# Nanobody variants against a ribosomal subunit interface protein

The target is the ribosomal subunit interface protein from Phaeodactylibacter.

Target sequence: MKVQVNSTFEVNEYLNGVIEEKVSKLANYSDRITEAEVYLKIGEKRHRQPEDQIVELRLTVPGHTFFAEDHSDAFEKAVAGAADKVKRQLLKYKEQVTNHH

Starting nanobody (VHH), numbered sequentially along the chain: QVQLVESGGGMVQPGGSLRLSCAASGFPLSDRYNSWVRRAPGKGPEWVSTITRGGSVINYADSVKGRFTISRDNAKNTLYLQMNSLKPEDTALYYCAARDPSTGETHWGQGTQVTVSS

Predicted structure:
């Protein structure tokens, strides 16, 4: 599974490694994933927010798209949080599809 | 001998497309972090896109999202940048870069010029 990452800054190898560990491995829970998109954003500093590093994660399967976001003081933590939220949605969706058919 | 050679630049009208190539010799691109970087007239270098060694994570600058696609053909040892919906702001000298994460050494090509104008 390929993961597309969008940001205003060049993502270093450490952060790309965390993204690969947390997001690419969502394929372990479904072989139906067609797209994974990660958006890295920094919150507006004018309002002084302590967790200003934002990750949005969009995961697509045939007929459905999952979305989650998380905020942290580090992108690595926010990636892990967003991936966990999408993982829970993915597993619940799979259970619902299996049980209702 | 390590070498990166870019090609595929040229003149194109706004809304047009170009495909850049970067042929590597002397080392496998898949052992490196591969990037495209551009330099517009009177400006410093601007990072465009990166593909990881395994190719499983791909990064884009927000300014090119949805218009540019980075790819790599490991059998040909060649990096590509497909550029669609080109704008005058995309006019720049485009460089291919390959960084060895174990040594920190970065190899650069000579660049290929992209000009987007009427």
């Amino acid at each position: 599974m390929k993961v597309q990452v969008n940001s205003t800054f060049e993502v270093n190898e450490y952060l790309n490694g965390v993204i690969e560990e947390k997001v690419s491995k969502l394929a372990n829970y479904s072989d139906r994933i067609t797209e994974a998109e990660v958006y890295l954003k920094i919150g507006e500093k004018r309002h002084r927010q302590p967790e200003d590093q934002i990750v949005e994660l969009r995961l697509t399967v045939p007929g459905h798209t999952f979305f989650a976001e998380d905020h942290s003081d580090a992108f690595e933590k926010a990636v892990a949080g967003a991936a966990d939220k999408v993982k829970r949605q993915l597993l619940k969706y799979k259970e619902q599809v299996t049980n209702h058919h | 001998q390590v070498q990166l050679v870019e090609s595929g630049g040229g003149m194109v009208q706004p809304g047009g497309s170009l495909r850049l190539s970067c042929a590597a010799s002397g080392f496998p691109l898949s052992d490196r972090y591969n990037s495209w970087v551009r330099r517009a007239p009177g400006k410093g270098p601007e990072w465009v896109s990166t593909i990881t060694r395994g190719g499983s994570v791909i990064n884009y600058a927000d300014s090119v999202k949805g218009r540019f696609t980075i790819s790599r053909d490991n059998a040909k040892n060649t990096l590509y940048l497909q550029m669609n919906s080109l704008k005058p702001e995309d006019t720049a000298l485009y460089y291919c870069a390959a960084r060895d994460p174990s040594t920190g050494e970065t190899h650069w090509g000579q660049g290929t010029q992209v000009t987007v104008s009427s």

Every structure described here, and every gain or loss in binding, is a computational estimate rather than a measurement.

## Side chains of CDR1 and CDR2

What does Y33D do to the nanobody's binding?

Prediction: It impairs binding. In the starting design, which is the first baseline, the binder's Y33 sits in CDR1 and rests against E13 and N16 on a target helix. With aspartate there, the binder cannot be placed reliably on the target. A plausible reason is that the short side chain gives up that packing while bringing a negative charge near the target's acidic E13.

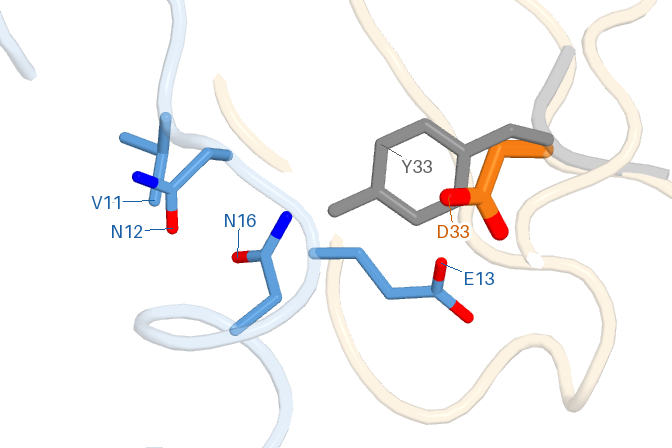
Y33D laid onto the baseline's pose, with the old side chain gray, the new one orange, and target residues V11, N12, E13 and N16 blue. These views use one predicted model apiece and draw its polar contacts as dashes; the text counts only contacts that most of the models share.

Does V57Y help or harm binding?

Prediction: It harms binding. The binder's V57, in CDR2, lies against the target's helical E20, whereas the tyrosine variant has no well-defined bound arrangement. Valine is compact and favors an extended backbone, and a large aromatic ring may be hard to fit this close to the helix.

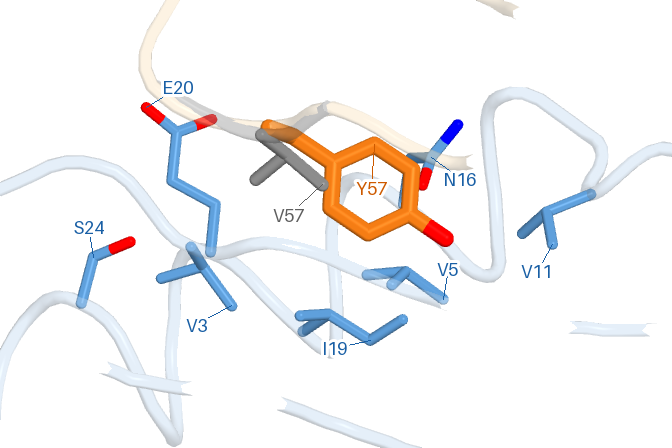
V57Y overlaid on the baseline's pose, among target residues including V3, V5, I19 and E20.

Is binding better after G55R, or not?

Prediction: No, it is worse. G55 in the binder's CDR2 only grazes the target's K2, and with arginine the modelled complex becomes uncertain. Two positive charges may repel here, but losing glycine could matter in itself, since it allows backbone turns that other residues find costly.

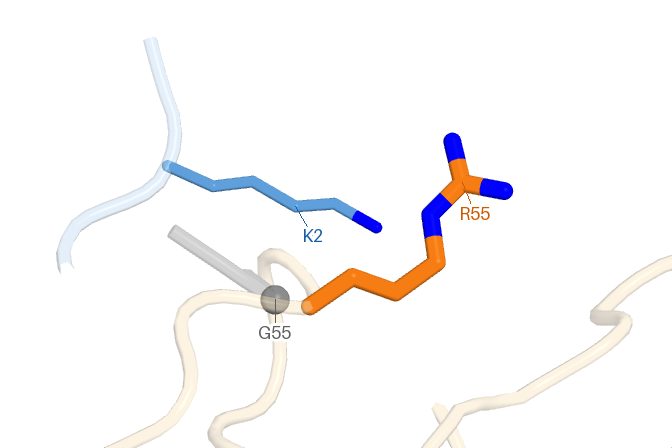
G55R laid onto the baseline's pose, beside the target's K2.

Compared with the baseline, does the Y33N variant bind the target better?

Prediction: No, binding declines. The binder's tyrosine leans on the target's E13 and N16, and asparagine yields no dependable set of contacts in its place. Asparagine is uncharged, so repulsion cannot explain every loss at this position. Like aspartate, it may be too short to engage the helix well.

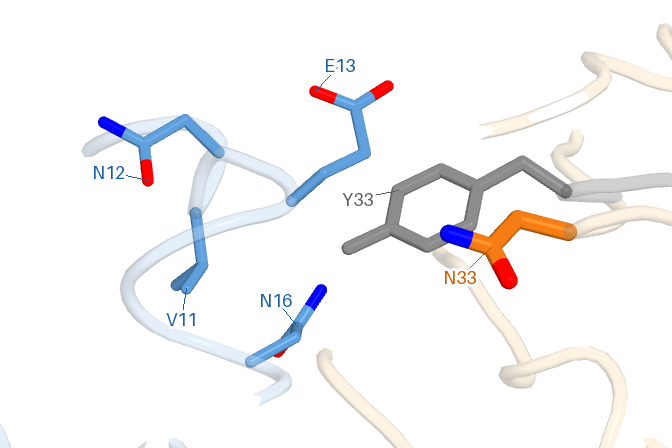
Y33N with the target's V11, N12, E13 and N16.

What is the expected outcome of Y33V relative to the baseline?

Prediction: Binding is likely impaired. Valine replaces the ring that meets the target's E13 and N16 with a small, branched hydrocarbon, and no convincing complex results. It probably lacks the reach to preserve that packing, and its side chain cannot form hydrogen bonds with these polar residues.

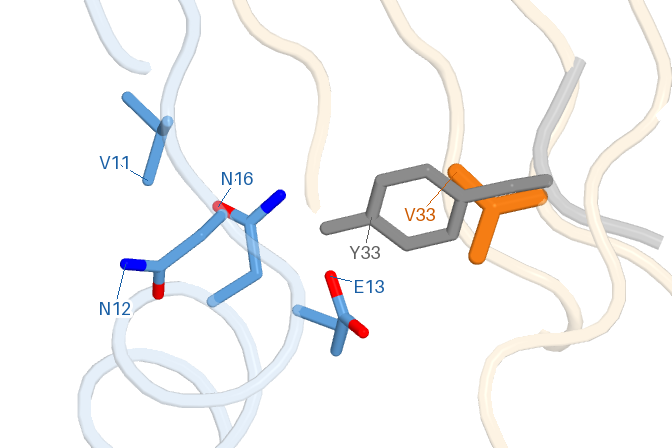
Y33V beside target residues V11, N12, E13 and N16.

How does T50Q affect binding?

Prediction: It weakens binding. T50, at the start of the binder's CDR2, makes only glancing contact with E10 in a target loop. Glutamine could in principle donate a hydrogen bond to that glutamate, but the variant's position on the target is unresolved. The longer side chain may crowd the site, though so light a contact offers little evidence.

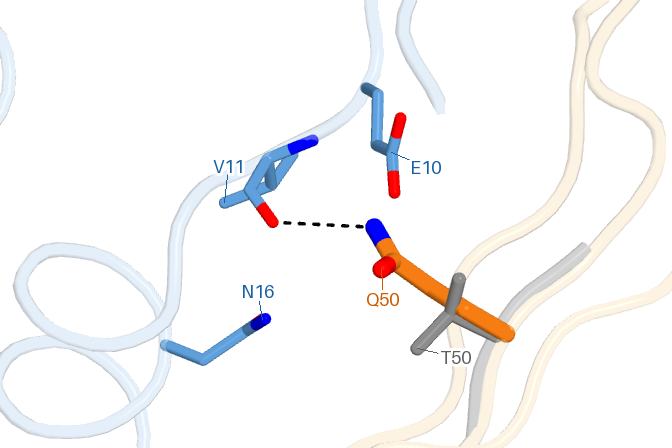
T50Q with the target's E10, V11 and N16.

Put plainly, does G55Q help or harm binding?

Prediction: It harms binding. The binder's glycine brushes the target's K2, while glutamine leaves the binding mode in doubt. Because a neutral side chain loses here as arginine does, a need for glycine's small size or flexibility seems a better explanation than charge alone.

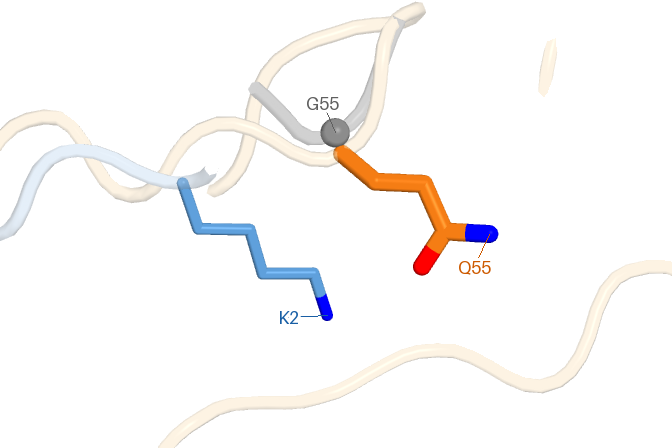
G55Q overlaid on the baseline's pose, near the target's K2.

Is binding any better after N59M?

Prediction: No, it is worse. N59 in the binder's CDR2 does two jobs, nestling against the target's V5 and V11 and hydrogen bonding to its N16. The methionine variant gives no trustworthy complex. Methionine might suit the two valines, but it is longer and lacks the amide, which suggests that the polar bond or the compact fit matters.

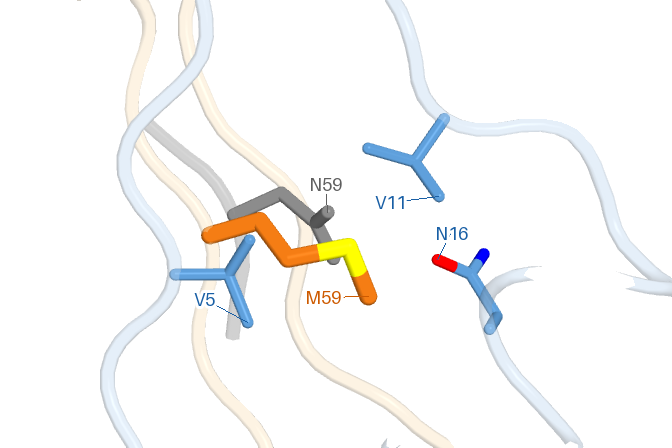
N59M among target residues V5, V11 and N16.

Does the Y33F variant improve on the baseline's binding?

Prediction: No, binding declines. Phenylalanine keeps the ring that the binder lays against the target's E13 and N16 and removes only the hydroxyl, yet the binder's placement becomes unreliable. This patch may prefer a side chain with a polar tip, although no hydrogen bond from the tyrosine to the target is seen to support that reading.

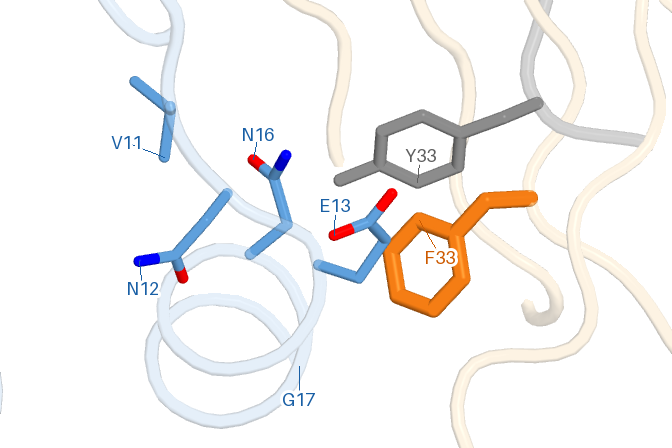
Y33F with the target's V11, N12, E13, N16 and G17.

## Around the CDR2 turn and the target helix

How is G55N expected to compare with the baseline?

Prediction: Binding is likely weaker. The faint contact between the binder's G55 and the target's K2 gives way to an ill-defined complex. Asparagine is often the best substitute for glycine in a tight turn, so its loss, alongside those of arginine and glutamine, suggests little tolerance for a side chain here. The starting design remains the baseline.

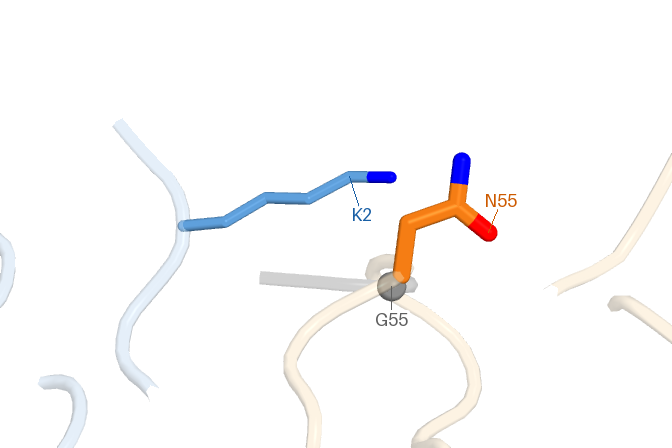
G55N laid onto the baseline's pose, next to the target's K2.

What does G54S do to binding?

Prediction: It enhances binding. G54 in the binder's CDR2 has no consistent contact with the target, whereas serine forms a hydrogen bond to the target's E20. A hydroxyl is a good donor for a carboxylate and adds little bulk. The gain probably comes from giving this glutamate another partner alongside the binder's S56. G54S is carried forward into the baseline.

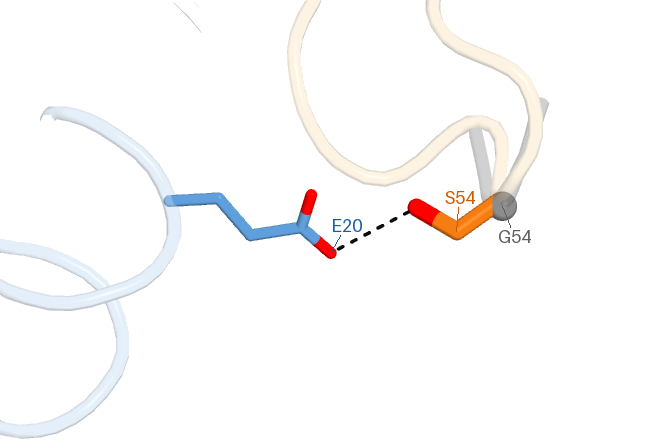
G54S with the target's E20.

Does T52S help the binder or harm it?

Prediction: It harms binding relative to the G54S baseline. The binder's T52, in CDR2, sits against the target's N16. Serine loses that contact and only skims the target's E20. Both side chains carry a hydroxyl, so threonine's extra methyl group probably supplies the packing or holds the residue in a useful orientation. T52 stays.

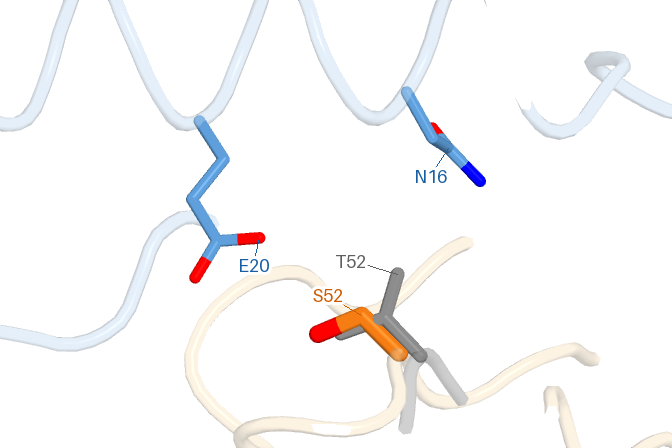
T52S beside target residues N16 and E20.

Is binding better after Y33Q, or not?

Prediction: Better, yes. Glutamine in the binder's CDR1 preserves tyrosine's packing against the target's E13 and turns the contact with N16 into a hydrogen bond. Elsewhere, the binder's D62 stops resting on the target's T8.

Length combined with a polar tip may be what suits this site, since aspartate, asparagine and valine are shorter and phenylalanine has no polar group. Those variants lack G54S, however, so the comparison is not exact. Y33Q joins G54S in the baseline.

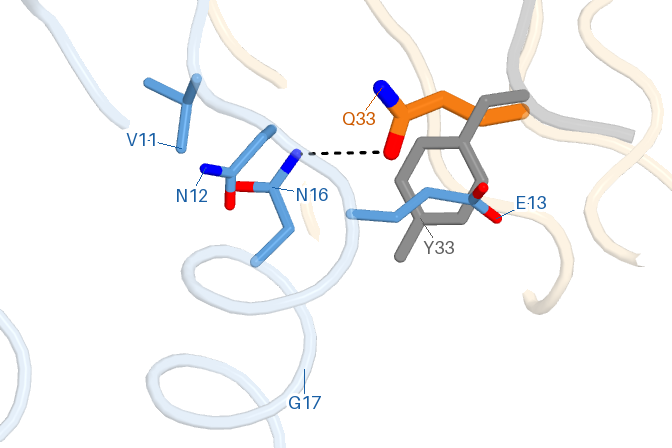
Y33Q with the target's V11, N12, E13, N16 and G17.

## The CDR2 strands

Compared with the baseline, does the I58L variant have improved binding?

Prediction: Yes, binding improves greatly. With either isoleucine or leucine, position 58 in the binder's CDR2 makes backbone hydrogen bonds to the backbone of the target's V3 and V5, as neighboring strands do in a sheet. The differences appear elsewhere. The binder's R32 gains a salt bridge to the target's E13, the binder's Q33 backbone hydrogen bonds to that same glutamate, and the binder's S35 bonds to the target's E10. Packing between the binder's Y60 and the target's Q4 is lost.

Leucine branches one carbon farther from the backbone, which may let the nanobody settle in a way that brings these polar groups into reach. The contacts at position 58 do not themselves explain the gain. I58L is kept along with Y33Q and G54S.

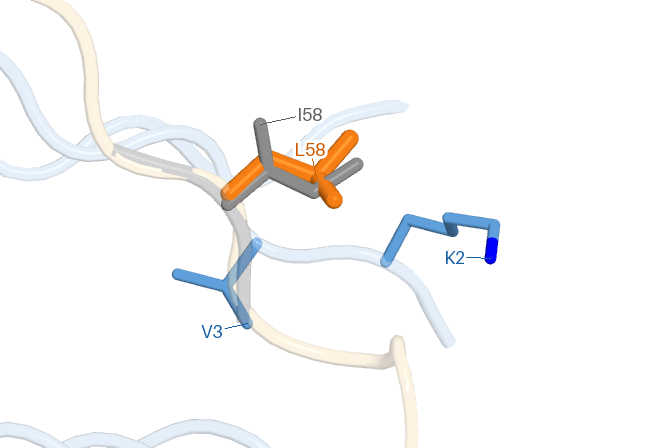
I58L next to target residues K2 and V3.

What outcome is expected for S56G relative to the baseline?

Prediction: Binding is likely much weaker. S56 in the binder's CDR2 links two parts of the target, pairing with the backbone of V3 on the strand and hydrogen bonding to E20 on the helix. With glycine, no credible bound arrangement emerges. Removing the hydroxyl rules out the side-chain bond, and the added flexibility may also loosen the strand pairing. S56 stays.

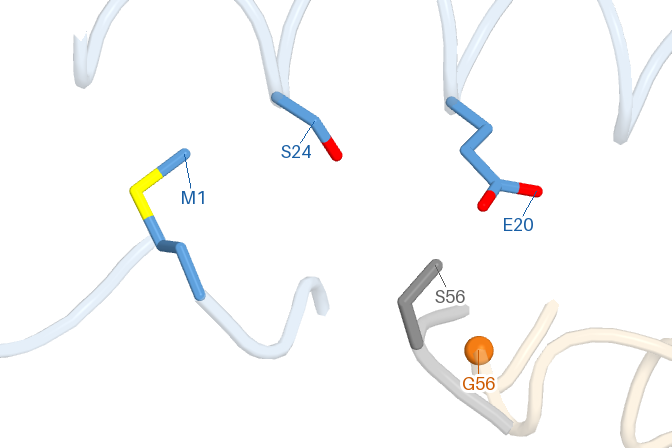
S56G overlaid on the baseline's pose, with the target's M1, E20 and S24.

What effect does T52D have on binding?

Prediction: It impairs binding severely. The binder's threonine fits against the target's N16, while the aspartate variant cannot be positioned with any certainty. As with serine, the methyl group is gone. Aspartate also puts a negative charge near the target's E20, which may account for the size of the loss. The baseline is unchanged.

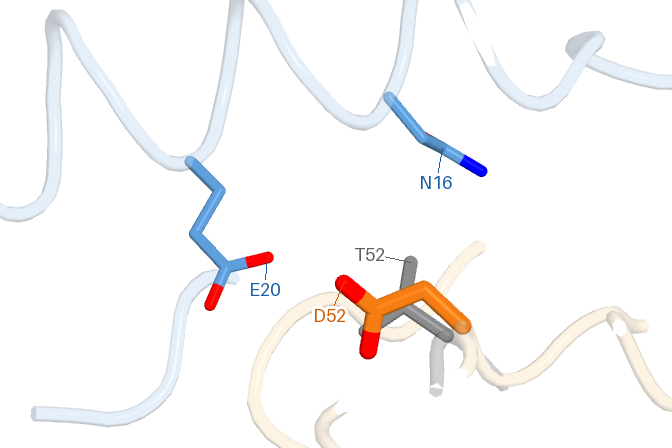
T52D laid onto the baseline's pose, beside the target's N16 and E20.

## The whole interface

The best design overall combines Y33Q, G54S and I58L. It is predicted to bind far better than the starting nanobody, and its interface is modelled with confidence.

Final sequence: QVQLVESGGGMVQPGGSLRLSCAASGFPLSDRQNSWVRRAPGKGPEWVSTITRSGSVLNYADSVKGRFTISRDNAKNTLYLQMNSLKPEDTALYYCAARDPSTGETHWGQGTQVTVSS

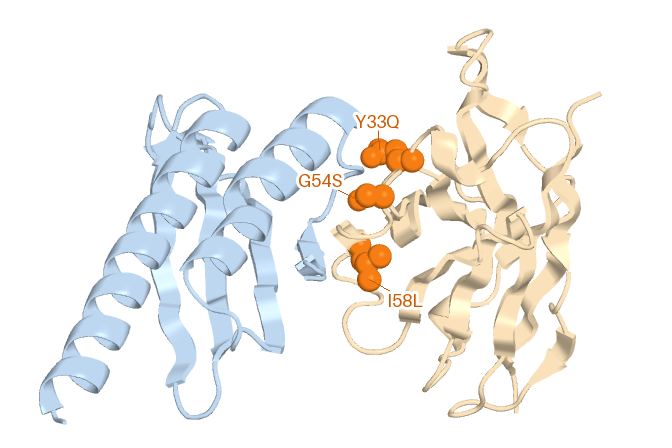
The final complex, with the target pale blue, the binder pale orange, and the side chains changed by Y33Q, G54S and I58L as orange spheres.

What does this target want from a binder?

The predictions favor a binder that pairs its backbone with the target's strand. The binder's S56, L58, Y60 and D62 do this along the target's V3, V5 and S7. Side-chain shape still matters there, with leucine strongly preferred to isoleucine at 58. The binder's framework adds packing, W47 against the target's F9 and E10 and K65 against the target's N6 and Y39, though no variant tests those positions.

Facing the target's acidic residues, the predictions favor hydrogen-bond donors and complementary charge. The binder's small hydroxyl residues S54 and S56 meet the target's E20, its S35 meets the target's E10, and its R32 pairs with the target's E13. Around the target's N16, the preferred binder residues are a long, polar glutamine at 33, a methyl-bearing threonine at 52 and a compact amide, asparagine, at 59.

The predictions also favor keeping the binder's G55, whose backbone bonds to the target's K2 in the final model, and its compact V57, which rests on the target's I19 and E20. In the binder, they argue against aspartate at 33 or 52, short or wholly nonpolar side chains at 33, larger residues at 50, 55, 57 or 59, and trimming away the methyl of T52 or the hydroxyl of S56.